Tuning a nanobody against CutA

Target, the divalent-cation tolerance protein CutA from a Planctomycetaceae bacterium: MSNSPELVIAITTVDTAERAEELAAELIRRRLAACVQIDGPITSHYVWEGKAERSAEWRLSIKSTEARLEDLQRAAHDQHPYSLPQWIVIRPADASAAYAEWVEQAVRPDPGISP

Starting nanobody (VHH): QVQLVESGGGLVQAGDSLRLSCAASGRISSNYAMAWFRQAPGKEREFVAAINLLDGFTYYADSVRGRFTISKDNAKNTVNLRMNSLKSEDTAIYYCAALLLRPRRKKAEPDNIDYWGQGTQVTVSS

In silico complex, binder last:
Amino acid sequence: MSNSPELVIAITTVDTAERAEELAAELIRRRLAACVQIDGPITSHYVWEGKAERSAEWRLSIKSTEARLEDLQRAAHDQHPYSLPQWIVIRPADASAAYAEWVEQAVRPDPGISP
Amino acid sequence: QVQLVESGGGLVQAGDSLRLSCAASGRISSNYAMAWFRQAPGKEREFVAAINLLDGFTYYADSVRGRFTISKDNAKNTVNLRMNSLKSEDTAIYYCAALLLRPRRKKAEPDNIDYWGQGTQVTVSS
Repeated sequence: MSNSPELVIAITTVDTAERAEELAAELIRRRLAACVQIDGPITSHYVWEGKAERSAEWRLSIKSTEARLEDLQRAAHDQHPYSLPQWIVIRPADASAAYAEWVEQAVRPDPGISP
Repeated sequence: QVQLVESGGGLVQAGDSLRLSCAASGRISSNYAMAWFRQAPGKEREFVAAINLLDGFTYYADSVRGRFTISKDNAKNTVNLRMNSLKSEDTAIYYCAALLLRPRRKKAEPDNIDYWGQGTQVTVSS
């Protein structure tokens, strides 16, 4: 017996608030996400190729489903400003049934509108 | 350290297909993106297509989407651009380009490239 939630949360960051808003709006418009929460500015600290770096970013928390994940990732990467975007998928251990159902319905493709 | 050499350019007629190849003389690792740009006479160099060697995603300028296909041949360390349904406005010098993928680094743009090829001429007669 298996009862796994369909809900996924994808995390990415972009370099400006404007780009965060544009990406969020596009994902919602295409019904690839039910909700996109934007945090920012946040400070990112990291080391890359031996160099310590620090930058301001805007984080998107994208609520969607396993069924839409492949199309979501493609769309997000196509629009993303970075050559190597952060993309982390979190699969929650649990979510309220009402919320999970709302997400699933919000990301169903429109049957009569787009390919 | 890395040299990029384009080949496959030439004179063709509108509606024809061409295949460009870009060979790297050094090693291009999976942490690079490879791209094609073009420059028509009197115009700025513009993006055509790119492939991210790390995840395989491809990107196209709107003017070529659906007509051009970028692909990688891992065995030959080459990147190819298949150009179908060529139009006179596709006439340009086509340049191969490479950039190291880094977090927060922008995607391929003319001022954001690590290595350029010398270019190959494509001429589409109407």

The site centers on the target's H80 to P85 loop, flanked by helix residues R74, H77, D78 and Q79 and strand residues Y46, W48, E53 and E57. The binder engages it through CDR2 (changed here at positions 52 to 59) and CDR3 (99 to 113), numbered sequentially rather than by an antibody scheme. All structures and outcomes are computed, with no affinity measurements behind them. Every change is made in the binder, on the best design so far, called the reference.

1. D to N at position 55, F to A at 57, K to S at 106. D55 has no stable contact, F57 rests on target Q73, R74 and H77, and K106 sits near the like-charged target R19. Predicted binding verdict: worsened. No reliable pose emerges, so the cause is unclear.

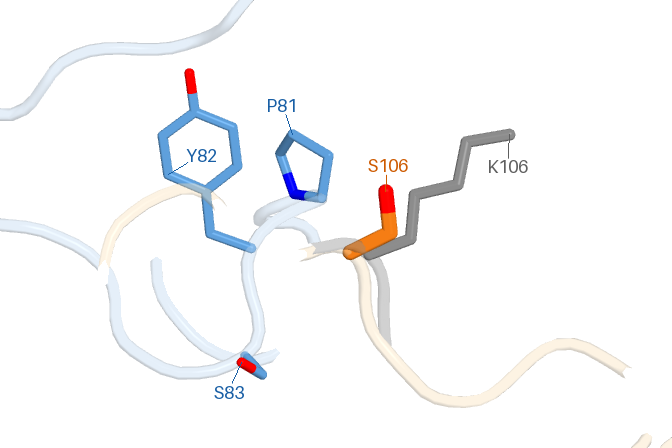
K to S at 106 near target P81, Y82 and S83, with the old side chain gray, the new one orange and the target blue. These views use one predicted model apiece and draw its polar contacts as dashes; the discussion ignores those that don't recur across predictions.

2. R to M at position 102, R to Y at 105. R102 touches target W48 and pairs with E49, and both arginines hydrogen-bond to target S83 through backbone. The variant's predicted affinity comes out far behind the reference. The binder cannot be placed confidently, perhaps because its hold on S83 is disturbed.

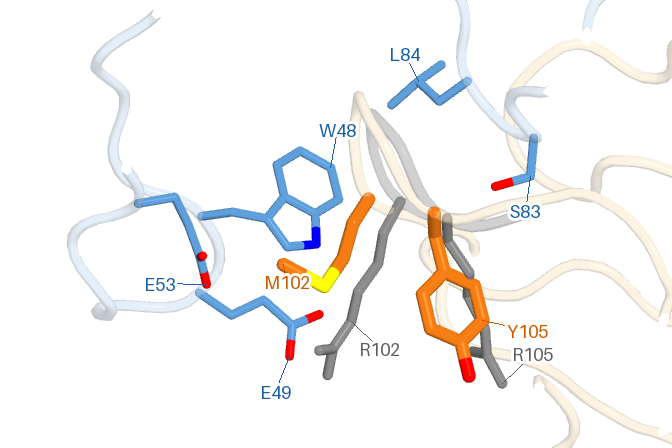
R to M at 102 and R to Y at 105, with target W48, E49, E53 and S83.

3. N to R at position 52, L to Q at 99, K to L at 106. N52 grazes target S83, L99 has no lasting contact, and K106 is near target R19. These changes favor binding in the model, giving a new reference. L106 packs against target P81, while R52 and Q99 make only light contact. Trading charge repulsion for nonpolar packing is a plausible reason, though it is not tested alone.

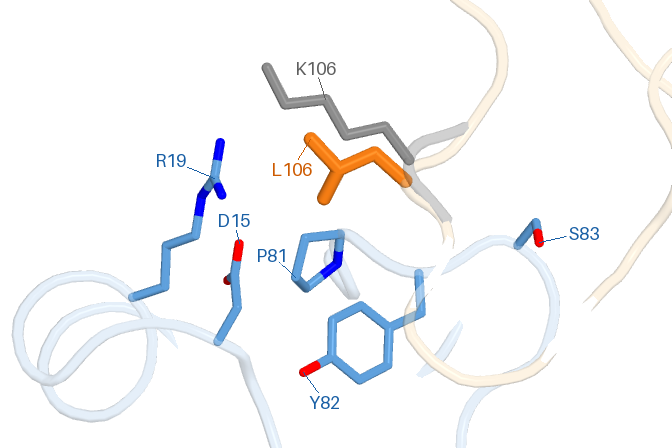
K to L at 106, with target R19, P81 and Y82.

4. R to Y at position 104, L to I at 106. R104 lies against target Y46, E57 and Y82, hydrogen-bonding to Y46 and forming a salt bridge with E57; L106 touches target P81. Predicted verdict: much worsened. I106 reaches target P81 and Y82, and Y104 still meets Y46 and E57. Tyrosine cannot supply the salt bridge, however, which may be the main cost.

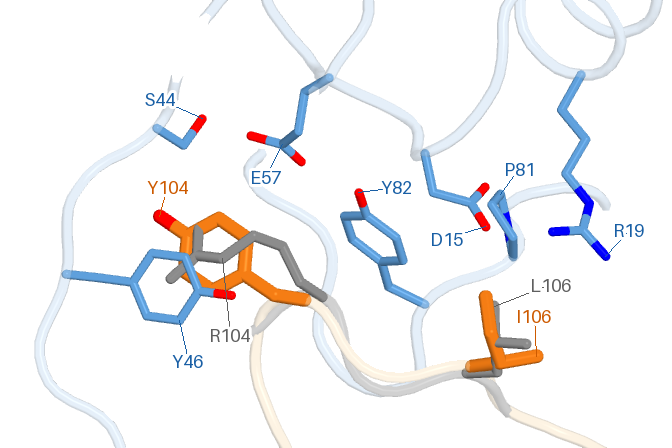
R to Y at 104 and L to I at 106, with target Y46, E57, P81 and Y82.

5. R to A at position 104, R to S at 105. R104 pairs with target E57, and R105's backbone bonds to target S83. Computed affinity falls far behind the reference. There is no dependable pose, but such short, neutral side chains probably leave the target's acidic, aromatic strand surface without a partner.

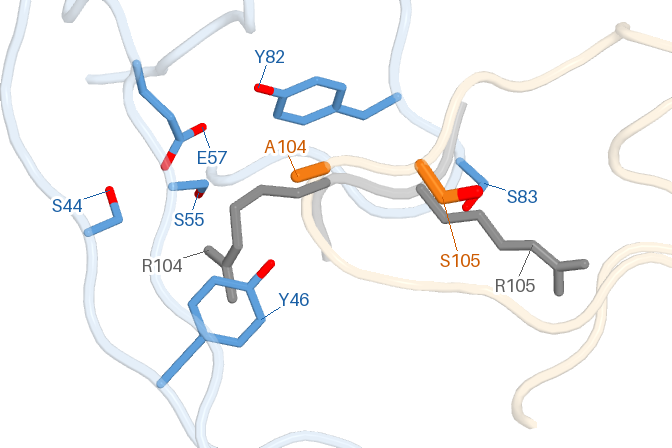
R to A at 104 and R to S at 105, with target Y46, E57 and S83.

6. R to K at position 52, Y to W at 59. R52 brushes target H77 and S83 to P85, and Y59 leans on target D78. The pair is predicted to be roughly binding-neutral, so the reference stays. Both new residues touch lightly. Binder R105 gains a salt bridge with target E53 as R104 loses its own with E57, so the shifts may cancel.

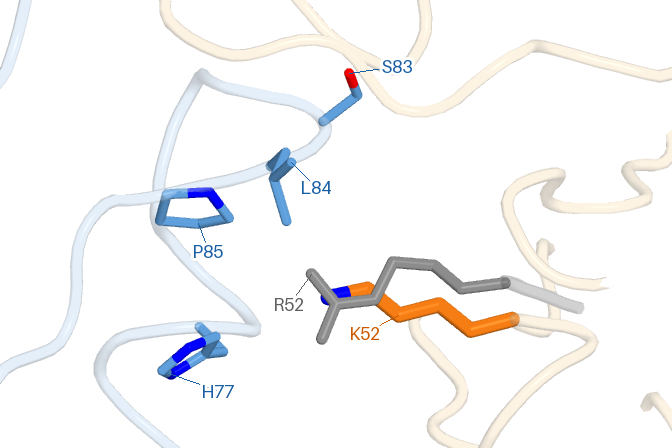
R to K at 52, with target H77, S83 and P85.

7. L to M at position 101, R to E at 102, K to L at 107. L101 touches target S83, R102 contacts target W48 and E53, and K107 hydrogen-bonds to the target backbone at H77, D78 and H80. Predicted verdict: worsened. M101 keeps its contact and E102 hydrogen-bonds to W48, but the E53 salt bridge and the lysine's side-chain bonds vanish. Losing these together may be too much in this background.

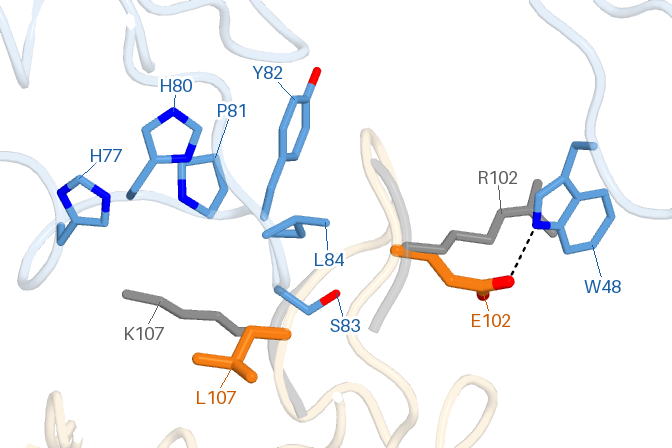
K to L at 107 and R to E at 102, with target W48, H77, H80 and S83.

8. L to F at position 101, R to Q at 102, L to G at 106. The old residues touch target S83, W48 and E53, and P81, respectively. Modelled affinity comes out behind the reference. F101 and Q102 both reach target L84, but G106 only skims P81 and binder K107 stops packing there. Uncovering that proline is one likely cost.

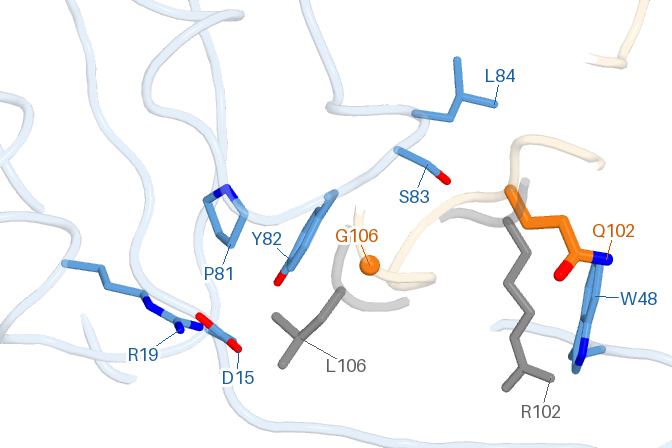
R to Q at 102 and L to G at 106, with target W48, P81 and L84.

9. F to S at position 57, L to M at 101, R to E at 102. F57 rests on target H77, L101 on S83, and R102 on W48 while pairing with E53. The set is predicted to favor binding and becomes the reference. The packing survives without the salt bridge, and binder R52 now hydrogen-bonds to the target backbone at H77 and Y82. Small S57 may make room for it. Since M101 and E102 also appear in variant 7, their company evidently matters.

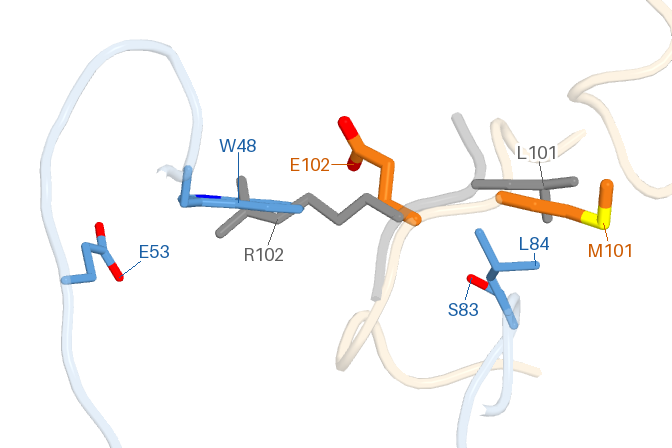
R to E at 102 and L to M at 101, with target W48, E53 and S83.

10. Y to R at position 59, P to V at 103, R to F at 104. These residues meet target D78, L84 and the Y46/E57/Y82 patch, respectively. Predicted verdict: much worsened. No trustworthy pose results. Phenylalanine cannot pair with E57, and losing proline may loosen CDR3.

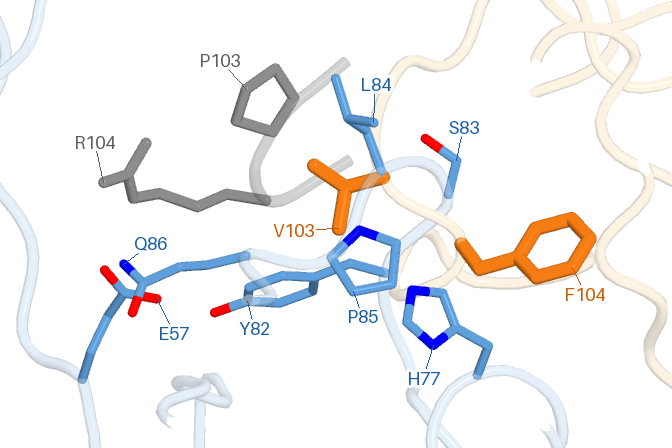
R to F at 104 and P to V at 103, laid onto the reference pose near target E57, Y82 and L84.

11. R to S at position 52, T to L at 58. R52 bonds to the target backbone at H77, Y82 and S83 and packs against H77 and P85; T58 grazes target H77 and D78. Expected affinity lands far behind the reference. S52 holds no contact and L58 hardly meets D78. Serine is probably too short to replace arginine's network of bonds.

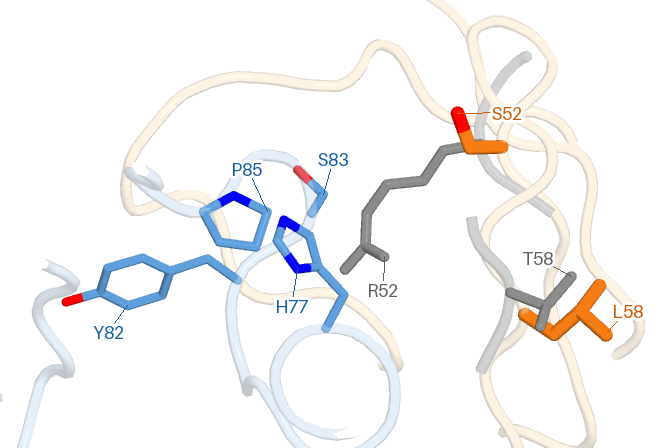
R to S at 52 and T to L at 58, with target H77, Y82, S83 and P85.

12. S to D at position 57, Y to N at 59, E to M at 102. The old side chains lie on target H77, D78 and W48, respectively. The changes strongly disfavor binding in the model. N59 and M102 keep those contacts, but D57 only brushes H77, and binder R52 loses its bonds to the target backbone. The new aspartate might be drawing the arginine away.

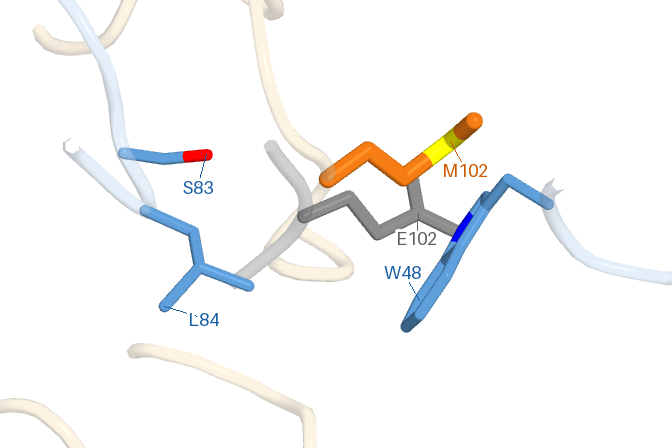
E to M at 102, with target W48, S83 and L84.

13. K to L at position 107, I to Y at 113. K107 bonds to the target backbone at H77, D78 and H80 and lies along H80 to S83; I113 has no regular contact. Predicted verdict: improved, and this is the new reference. L107 keeps the main-chain bond to target P81 and packs on P81 to S83, while Y113 stays off the target. Binder R52 and T58 gain bonds to target H80 and D78. CDR2 may now take over the lysine's role, which could explain the contrast with variant 7.

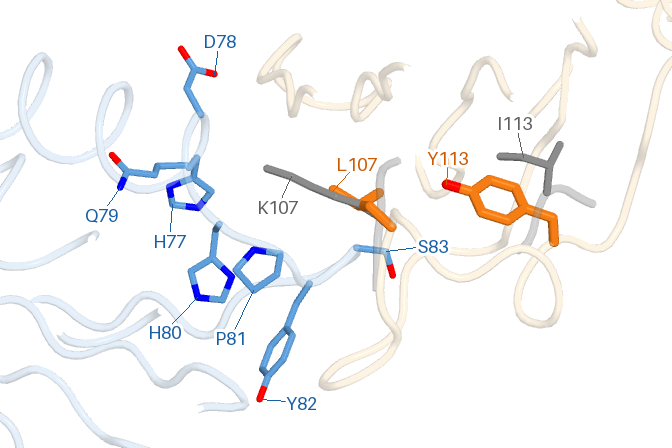
K to L at 107 and I to Y at 113, with target H77, D78 and H80 to S83.

14. P to G at position 103, L to I at 106. P103 sits against target L84, and L106 against P81 and Y82. Predicted affinity trails the reference by a wide margin. The pose becomes uncertain. Glycine may make CDR3 too flexible, though I106 is also shared with variant 4 and could contribute.

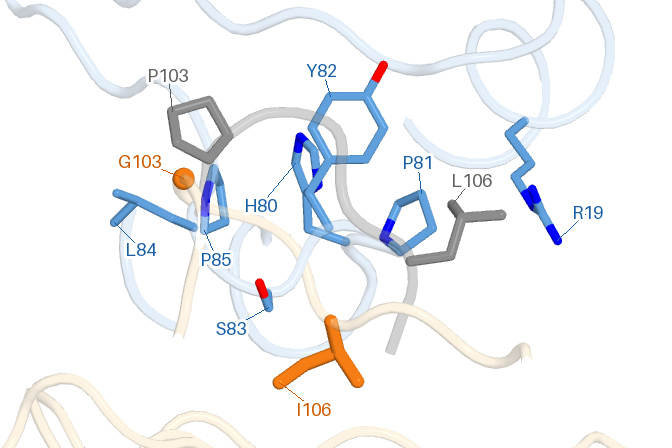
L to I at 106 and P to G at 103, laid onto the reference pose near target P81, Y82 and L84.

15. R to T at position 52, Y to W at 59, P to R at 103. R52 bonds to the target backbone, Y59 covers target Q79 to P81, and P103 touches target L84. This combination is computed to disfavor binding heavily. W59 bonds to target H77's backbone and R103 pairs with target E57, but T52 makes no lasting contact. The gains apparently cannot replace what R52 and P103 provide.

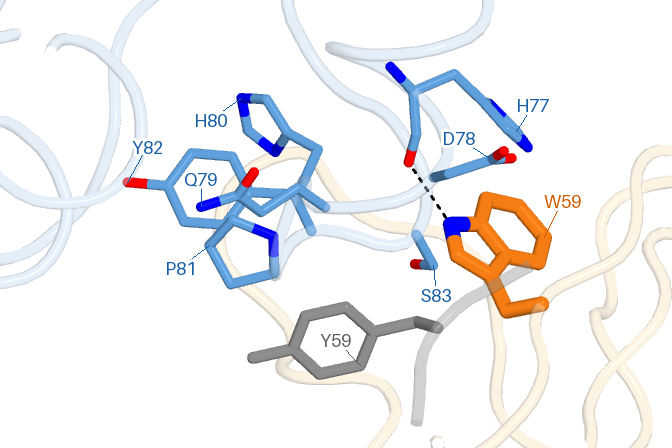
Y to W at 59, with target H77 and Q79 to P81.

16. T to S at position 58, L to R at 100. T58's backbone bonds to target D78, and L100 grazes target S83. Predicted verdict: improved, so the reference moves here. Both contacts persist, and binder M101 gains target L84 while E102 lets go of target W48. These small shifts do not clearly explain the gain.

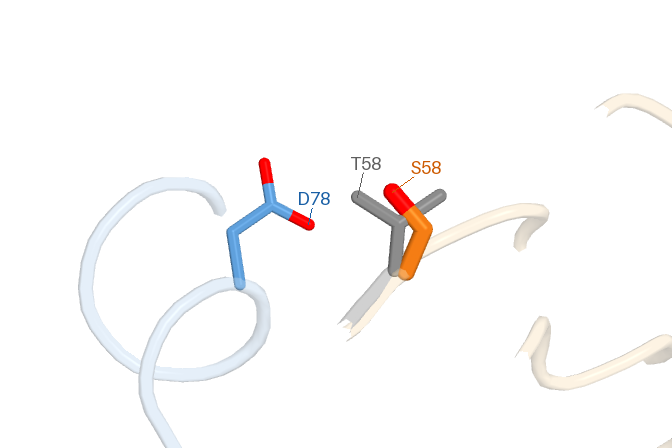
T to S at 58, with target D78.

17. R to Y at position 104, R to L at 105, L to F at 107. R104 and R105 pair with target E57 and E53 while packing on nearby aromatics, and L107 lines target P81 to S83. Modelled affinity comes out behind the reference. Much of the packing remains, along with the main-chain bonds at 105 and 107, but both salt bridges disappear. Shape alone seems insufficient beside these glutamates.

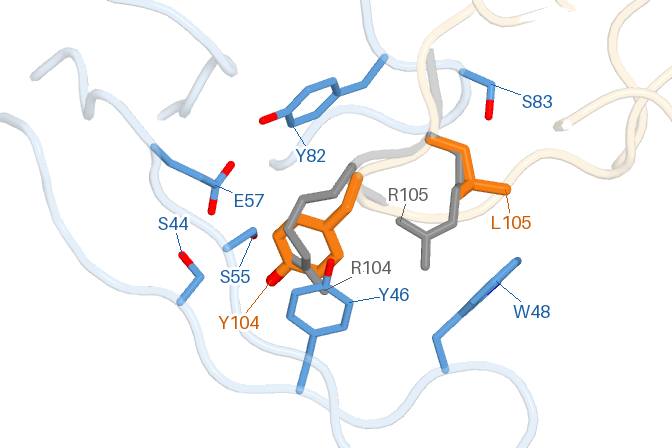
R to Y at 104 and R to L at 105, with target Y46, W48 and E57.

The best design is variant 16, which carries the changes from variants 3, 9, 13 and 16. It is predicted to bind far better than the start, with a confidently modelled interface.

Final sequence: QVQLVESGGGLVQAGDSLRLSCAASGRISSNYAMAWFRQAPGKEREFVAAIRLLDGSSYYADSVRGRFTISKDNAKNTVNLRMNSLKSEDTAIYYCAAQRMEPRRLLAEPDNYDYWGQGTQVTVSS

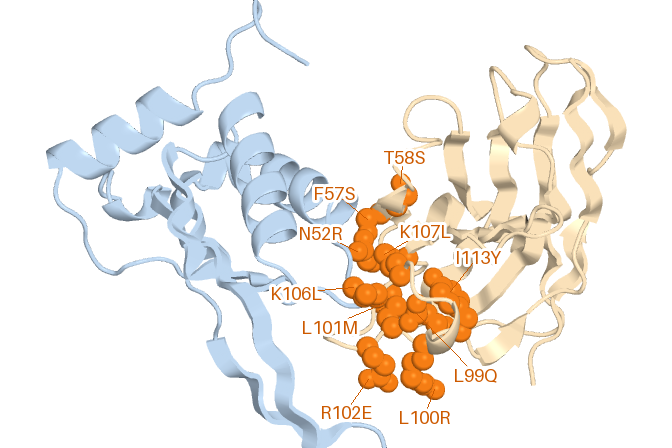
The final complex, target pale blue and binder pale orange, with side chains that differ from the start as orange spheres.

What does this target want? Changes always come in groups here, so single-position preferences are inferences. The predictions favor a CDR3 whose backbone at 102, 105 and 107 hydrogen-bonds along the target's P81 to L84 stretch. They favor R104 and R105, whose long, positive side chains lie on target Y46 and W48 and pair with E57 and E53. Nonpolar M101, P103, L106 and L107 cover the target loop, and 102 need not be positive. In CDR2, they favor R52 reaching the target backbone, small neutral serines at 57 and 58, and Y59 over target Q79 to P81.

The predictions argue against short residues at 52, neutral ones at 104, replacing P103, and glycine or isoleucine at 106. A positive charge at 106, near target R19, also looks best avoided.